Substitutions in a minibinder against a DinB family protein

The target is a DinB family protein from a Gemmatimonadaceae bacterium.

Target sequence: MANAHSQITEIIASLNAAEQRLIALAARTDAENWTIRHRPDSWSIAECVEHLNMTSRAFIPLIRSALENDQSRSDAPGHKFKRDTAGFMLSAMVGPLRKIGQTRIGRVKTTAEFEPKDLIPKNASVADFSKLQTVLIHLIRGSERRPLSDIKIVSPFGGKLRYNLFSAYTILPRHQHRHLQQAEAVWK

Starting binder sequence: MSEEARNLVAAFKYMVEQVEEDDDDDGDDEDERVVEVIATLAEVGEEFPDLRPVLSLLASYYLRRRRR

Computed backbone of the complex, before any changes:
């Protein structure tokens, strides 16, 4: 049952679910609670969302460049894509928290480049997320027939980690759901 | 050592560096941090069984250095 098309469809579905999750959070959160840090050592909802937008802005040009620079294949076998080891480990590190009962907030430190610096109004942040999500989904859907297990990028998260595009596509929604989980927990 | 093994070691070192830079010094957090690292290595071993020997070495390395 699993094949390249179904794998891409699942990734896109997860990205769409993340957007709906954000819209729901925004609908139930007023502007003041969006921007205030409930605890001074923890991100506000605004900071979580801006971190996601900064991440998407960093990934999009890397994905575009990788696809442009490797045009040698257009007829991949069509079975299914595989994550590489570095991508798999990073995906596990940045994904939603395990049920062991403690949050992983702050356990994988965000590099200074991705630390949110400015407070962005709620409506602007949500509009930015939706725009970036549309671009991401368009790129991912349009690359379905490319050899995603073989095309590599250098992670924007640092460490000069290299992983394939399919890994990057699995990292993005897991990272989004992780920080949306964090944002949803700010006022709980 | 294969390219996959080298990439795995690099990703592991990155993970350990990120976890160690966390300012949270709660002792309960250290035990949970160890659980998270070991659980992650186990997940990688399920996905990449041929790398289990390397993962075992990484787990031993991590557990040794935390004994301070």
């Amino acid at each position: 049952m699993a094949n390249a098309h179904s794998q891409i469809t699942e990734i896109i579905a997860s990205l769409n679910a993340a957007e709906q999750r954000l819209i729901a959070l925004a609908a139930r959160t007023d502007a003041e609670n969006w921007t205030i840090r409930h605890r001074p050592d923890s991100w506000s909802i605004a900071e979580c969302v801006e971190h996601l937008n900064m991440t998407s802005r960093a990934f999009i040009p890397l994905i575009r460049s990788a696809l442009e620079n490797d045009q040698s294949r257009s007829d991949a076998p069509g079975h299914k894509f595989k994550r590489d080891t570095a991508g798999f480990m990073l995906s596990a590190m940045v994904g939603p928290l395990r049920k062991i009962g403690q949050t992983r907030i702050g356990r994988v430190k965000t590099t200074a480049e991705f630390e949110p610096k400015d407070l962005i109004p709620k409506n602007a942040s949500v509009a930015d997320f939706s725009k970036l999500q549309t671009v991401l989904i368009h790129l991912i859907r349009g690359s379905e027939r490319r050899p995603l297990s073989d095309i590599k990028i250098v992670s924007p998260f640092g460490g000069k980690l290299r992983y394939n595009l399919f890994s990057a596509y699995t990292i993005l929604p897991r990272h989004q759901h992780r920080h949306l989980q964090q944002a949803e927990a700010v006022w709980k | 050592m294969s390219e996959e093994a080298r990439n795995l070691v690099a990703a592991f070192k990155y993970m350990v560096e990120q976890v160690e830079e966390d300012d949270d010094d709660d002792g309960d957090d250290e035990d949970e941090r160890v659980v998270e690292v070991i659980a992650t290595l186990a997940e990688v071993g399920e996905e990449f069984p041929d790398l289990r020997p390397v993962l075992s070495l990484l787990a031993s390395y991590y557990l040794r250095r935390r004994r301070r």

All structures and binding effects described here are computed predictions, and none has been measured.

Q: Step 1 makes V44W in helix 2 of the binder. How does it compare with the parent, the best design so far?

A: Predicted binding is reduced, and the substitution is dropped. V44 rests against target F88 and M89, whereas the tryptophan variant has no reliable pose. Tryptophan is also hydrophobic, so the likely problem is its much greater bulk.

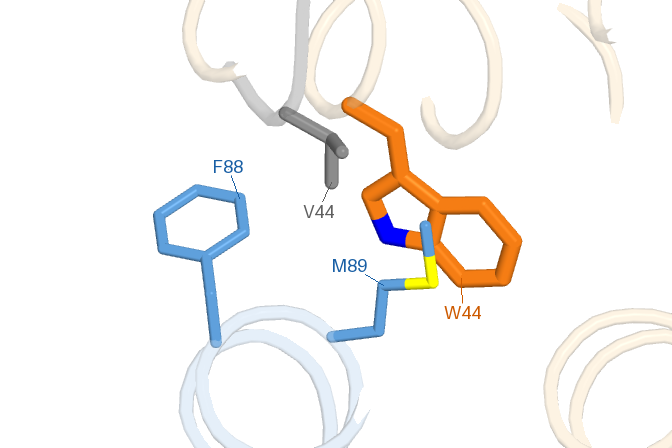
V44W beside target F88 and M89, with the old side chain gray, the new one orange and target residues blue. Throughout, dashed lines are the polar contacts of just the one model drawn; the description keeps to bonds found in a majority of the models.

Q: Step 2 tries Y14F+F48L, in helix 1 and the loop after helix 2. What happens?

A: The pair is inferior by the score, so the parent stays. Y14 lies against target L90, M93, G158, G159 and L161 and hydrogen-bonds to the backbone of F157. Binder F48 covers target D84, T85 and F88. The variant removes a hydroxyl at one site and an aromatic ring at the other, but it cannot be placed with confidence, and neither loss can be singled out.

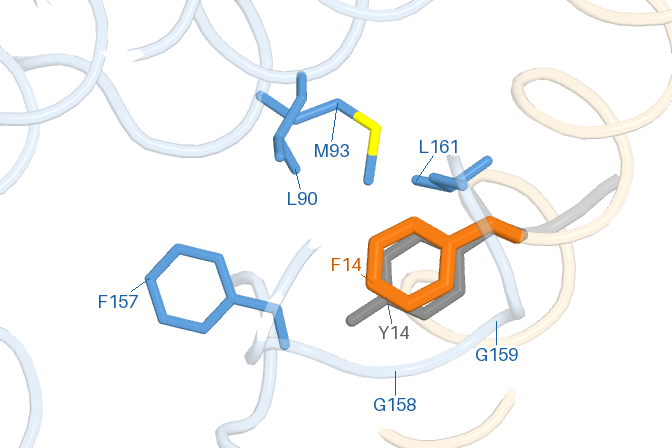
Y14F with target L90, M93, F157, G158, G159 and L161.

Q: What does R33W, in helix 2, do in step 3?

A: Predicted binding is about the same, and R33 is retained. The arginine has no consistent contact with the target, while the tryptophan reaches target M93. Aromatic rings generally sit well against methionine, yet this added contact brings no clear gain.

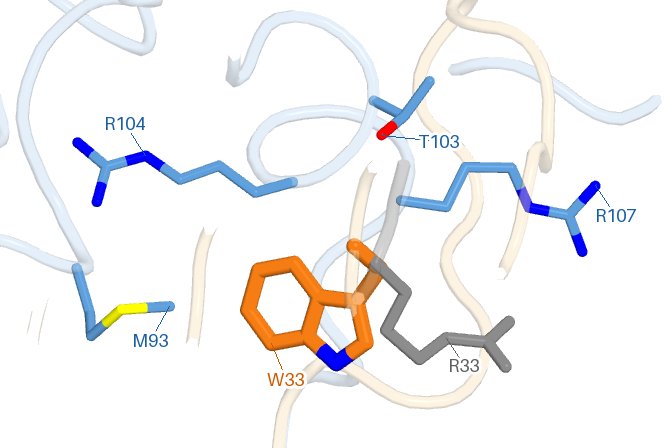
R33W with target M93, T103, R104 and R107.

Q: Step 4 puts A11R into helix 1. How does it fare?

A: It is inferior to the parent by the score and is discarded. A11 tucks against target A86 and M89, and with arginine the model finds no dependable arrangement. A long, charged side chain probably fits poorly where a methyl group meets nonpolar surface.

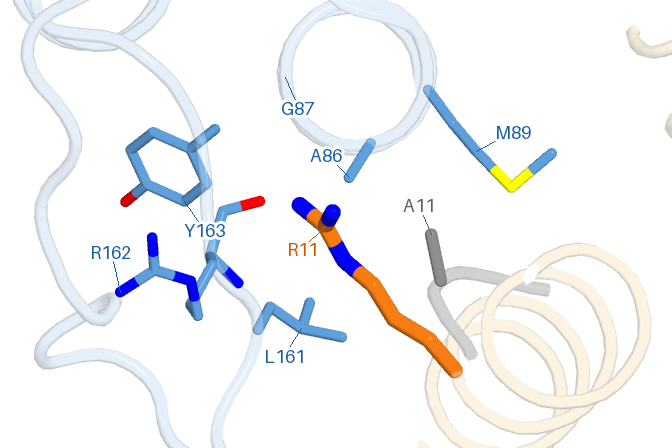
A11R, laid onto the earlier design's pose, near target A86, M89, L161 and R162.

Q: Step 5 makes D22A in the loop after helix 1. What is the result?

A: Predicted binding is improved, and this variant becomes the parent. D22 only grazes target R107, and A22 only grazes target K109, so local contacts do not explain the gain. Elsewhere, binder E3 gains a salt bridge to target R162, and binder E36 a hydrogen bond to the backbone of target G106. Binder E4 loses its backbone hydrogen bond to target T85, and binder F12 leaves target M89. Removing a charge from this very acidic loop may let the binder settle differently.

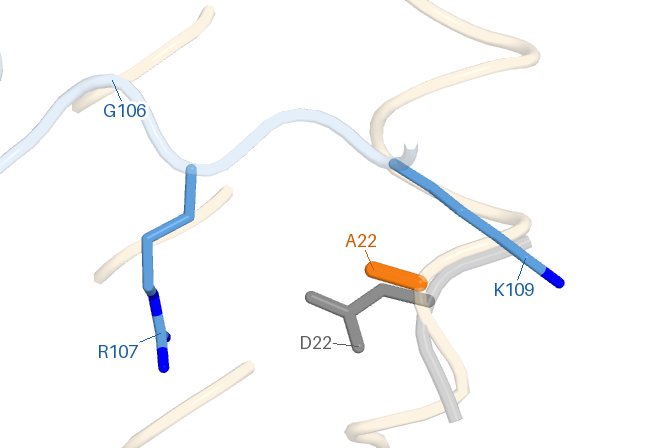
D22A with target G106, R107 and K109.

Q: How does L8I, in helix 1, compare in step 6?

A: The score places it below the parent, which keeps L8. Leucine contacts target T85; isoleucine does too and adds M89, while binder E43 gains contact with target F88. However, the salt bridges from binder E3 and E32 to target R162 and R107 disappear, as does the bond from E36 to the target G106 backbone. Isoleucine branches closer to the backbone and may shift the helix enough to disturb these distant pairings.

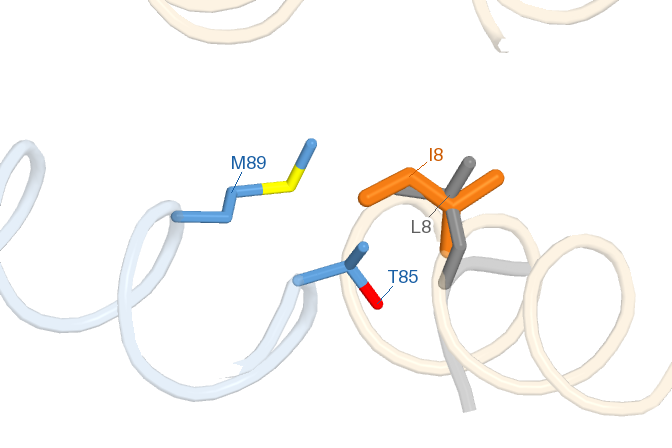
L8I with target T85 and M89.

Q: Step 7 tests A39V in helix 2. What follows?

A: There is no clear change in predicted binding, so A39 stays. Alanine just brushes target I100 and I105. Valine brushes these and R98, apparently without reaching far enough to pack firmly.

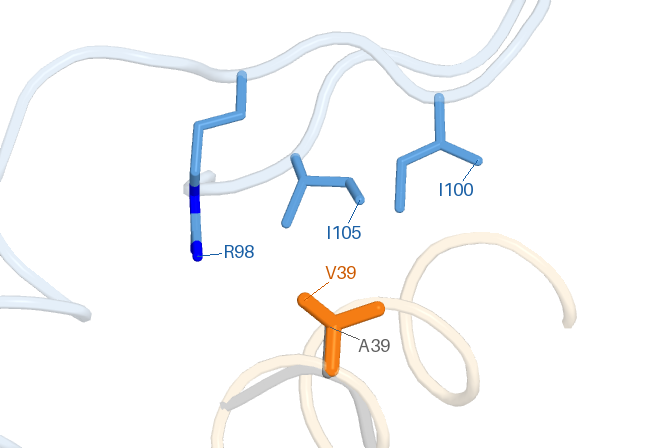
A39V with target R98, I100 and I105.

Q: What is the effect of F48D, in the loop after helix 2, in step 8?

A: Predicted binding is greatly reduced, and the variant is set aside. In the parent, the F48 ring lies across target R83, D84, T85 and F88; with aspartate, no trustworthy pose emerges. The substitution removes a broad nonpolar surface and may put a negative charge beside target D84. The earlier setback with F48L, although not isolated, also fits a preference for the ring.

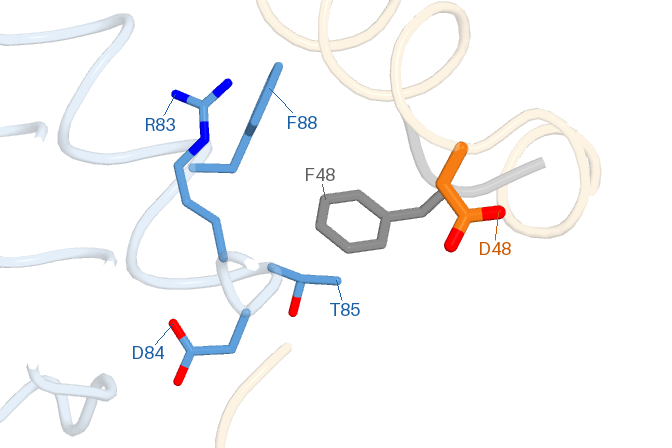
F48D, laid onto the earlier design's pose, with target R83, D84, T85 and F88.

Q: Step 9 combines E3M+Y14N, both in helix 1. How does the pair do?

A: It is far inferior by the score and is not kept. Methionine cannot make the salt bridge from E3 to target R162. Asparagine is small and polar, a poor replacement for the Y14 ring against target M93, G158, G159 and L161. Either loss could matter, and the pose is too uncertain to say more.

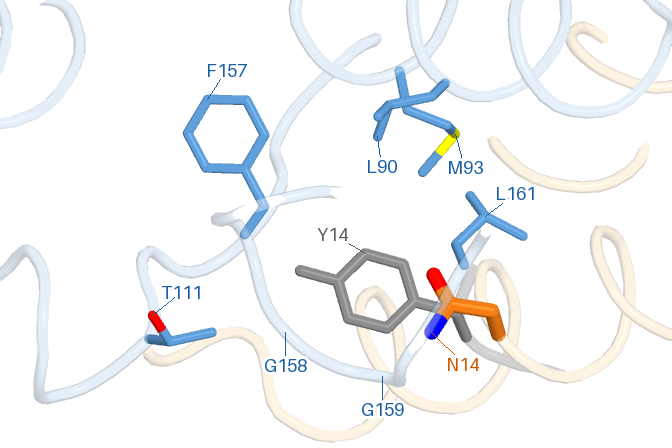
Y14N with target M93, F157, G158, G159 and L161.

Q: Step 10 makes Y14F+E36T, in helices 1 and 2. What comes of it?

A: The variant is superior by the score and takes over as parent. F14 gives up the hydrogen bond to target F157 but keeps the ring's contacts, and now also packs against F157 and T111. T36, like the glutamate before it, touches target G106 and hydrogen-bonds to its backbone, though it no longer reaches I105. Binder Q18 gains a backbone-to-backbone hydrogen bond with target K109, and binder E21 and A22 settle against target K109 and R107, respectively.

Neither substitution can take sole credit. Still, the tyrosine hydroxyl appears dispensable, which points to F48L as the likelier problem in step 2, although the parent differs.

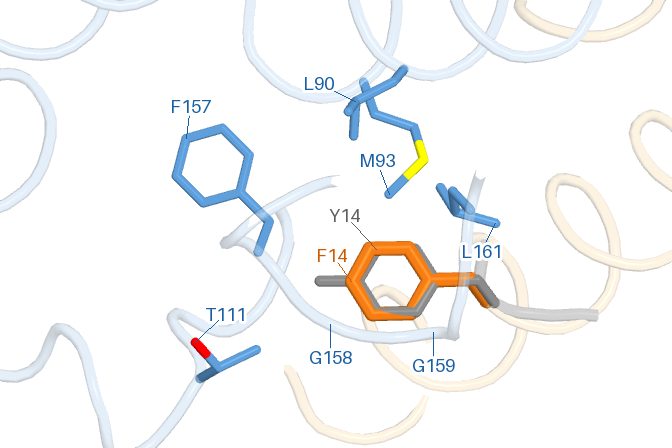
Y14F with target M93, T111, F157, G158, G159 and L161.

Q: What happens in step 11 with E21G+V35L, in helices 1 and 2?

A: Predicted binding improves, and both substitutions are carried forward. E21 lies against target K109, which glycine hardly touches. Position 35 moves from target I105 to T103 as valine becomes leucine. Binder T40 gains a hydrogen bond to target R98 and binder E43 packs against that arginine, while A22 loses its contact with target R107. Glycine's flexibility or leucine's longer reach and better fit to a helix could be responsible, but their effects are not separated.

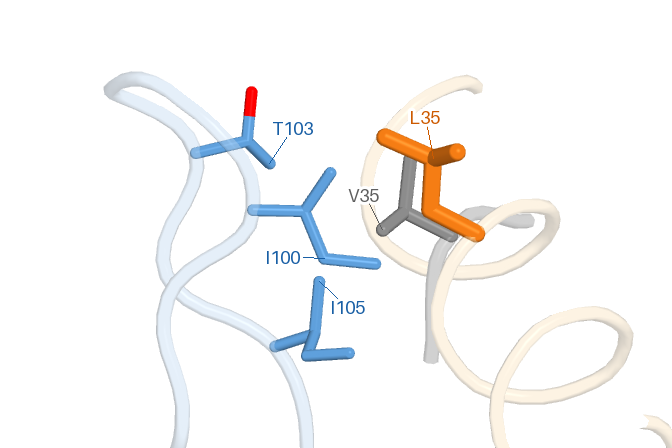
V35L with target I100, T103 and I105.

Q: Step 12 tries T36N+V44T, both in helix 2. Where does that leave the design?

A: Predicted binding is essentially unchanged, and the parent stands. N36 still touches target G106, but trades the hydrogen bond to that backbone for bonds to target R98 and the backbone of R107. T44, similar in shape to valine, keeps the contacts with target F88 and M89. Binder L35 loses target T103. Both sites seem tolerant of these similarly sized residues, unless opposing effects cancel.

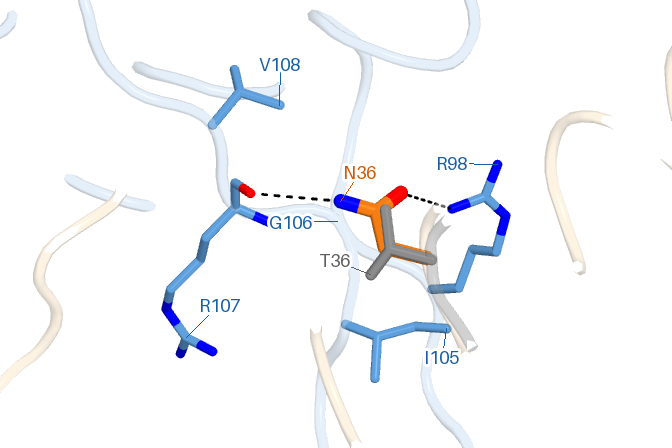
T36N with target R98, G106 and R107.

Q: How does D25G, in the loop after helix 1, turn out in step 13?

A: It is level with the parent by the score and is not adopted. Binder D25 sits near the like charge of target D41, and glycine leaves only a faint contact there. Removing a repulsion might be expected to help, but this one may be weak if it is exposed to water.

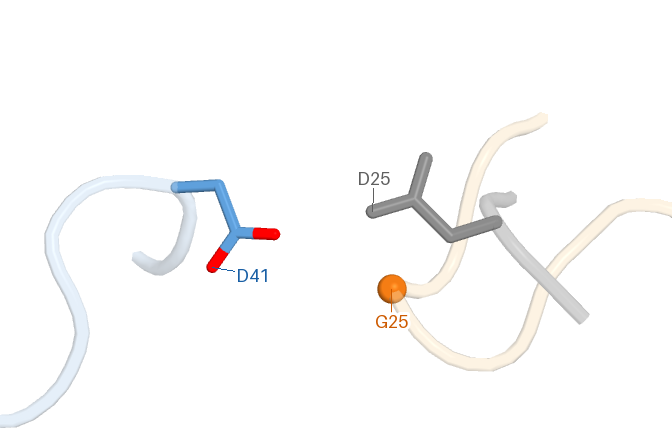
D25G beside target D41, with the old binder laid onto the new pose.

Q: Step 14 makes T40I in helix 2. What is the outcome?

A: This variant is superior by the score and becomes the parent. T40 hydrogen-bonds to target R98, whereas I40 packs against target A92 and M93. Binder L35 loses its contact with target T103, and binder E43 no longer packs against R98 but has a salt bridge to it. Covering the nonpolar face of the target helix appears to be worth more than the threonine's hydrogen bond.

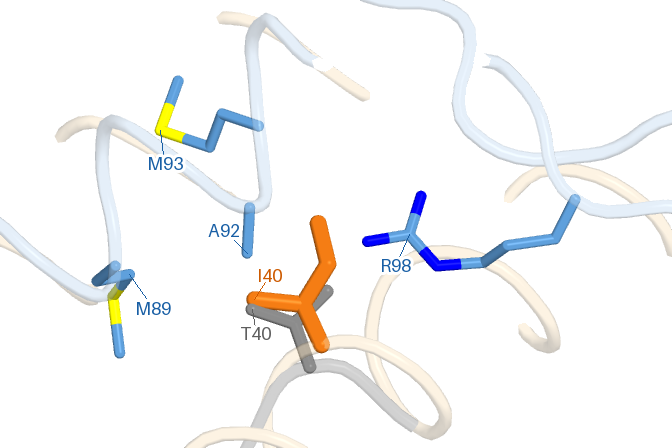
T40I with target M89, A92, M93 and R98.

Q: Step 15 introduces I40K+E43I, both in helix 2. How does it compare?

A: Predicted binding is sharply reduced, so I40 and E43 remain. The variant has no convincing pose. Lysine brings a positive charge to the site that meets target A92 and M93, near R98, while isoleucine at position 43 cannot form the salt bridge to R98. Both are plausible causes, and neither is tested alone.

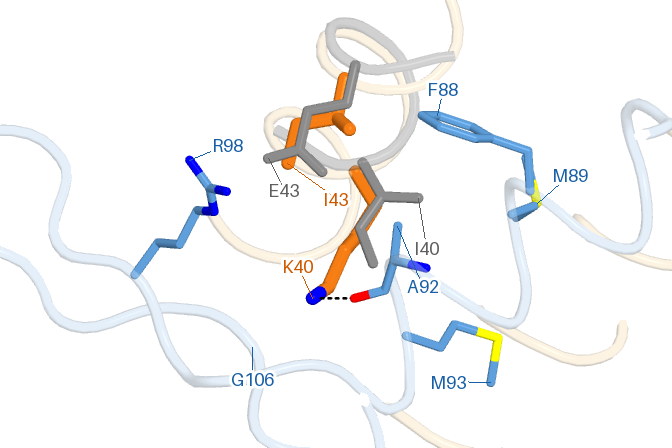
I40K+E43I with target F88, A92, M93 and R98.

The best design overall comes from step 14 and carries Y14F+E21G+D22A+V35L+E36T+T40I. It is far superior to the start by the score, and its interface is predicted with confidence.

Final binder sequence: MSEEARNLVAAFKFMVEQVEGADDDDGDDEDERVLTVIAILAEVGEEFPDLRPVLSLLASYYLRRRRR

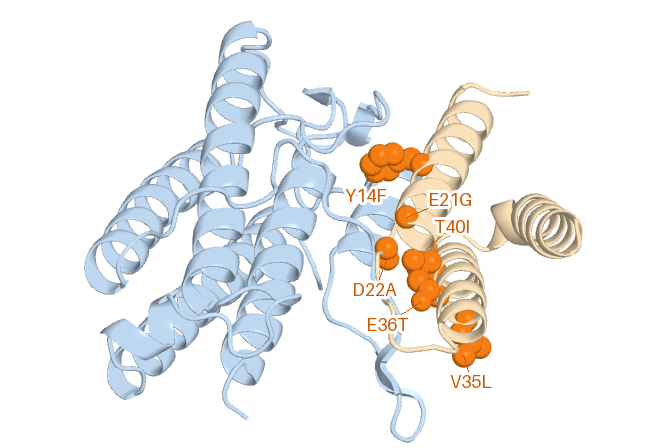
The whole final complex, with the target pale blue, the binder pale orange and side chains that differ from the start as orange spheres.

The predictions favor a close, mostly nonpolar fit along the target helix from T85 to M93. On the binder, that means a small residue at 11, a valine-sized one at 44 and a hydrophobic one such as isoleucine at 40, with M15 against target M89 and M93. Leucine is preferred to isoleucine at 8. Aromatic rings suit position 48, against target D84, T85 and F88, and position 14, against target M93, G158, G159 and L161.

Around this core, the favored design pairs binder E32, E43 and E47 with target R107, R98 and R83, respectively. A polar residue at 36 and the backbone of Q18 hydrogen-bond to the target backbone between G106 and K109. In the final model, binder L35 lies against target I105, and binder A22, preferred to aspartate, against R107 and V108.

The predictions argue against bulk at 11 or 44, charge at 11 or 48 and, less certainly, losing the ring at 14 or combining a charge at 40 with loss of the acid at 43. The substitutions tried at 25, 33 and 39 offer no clear predicted benefit.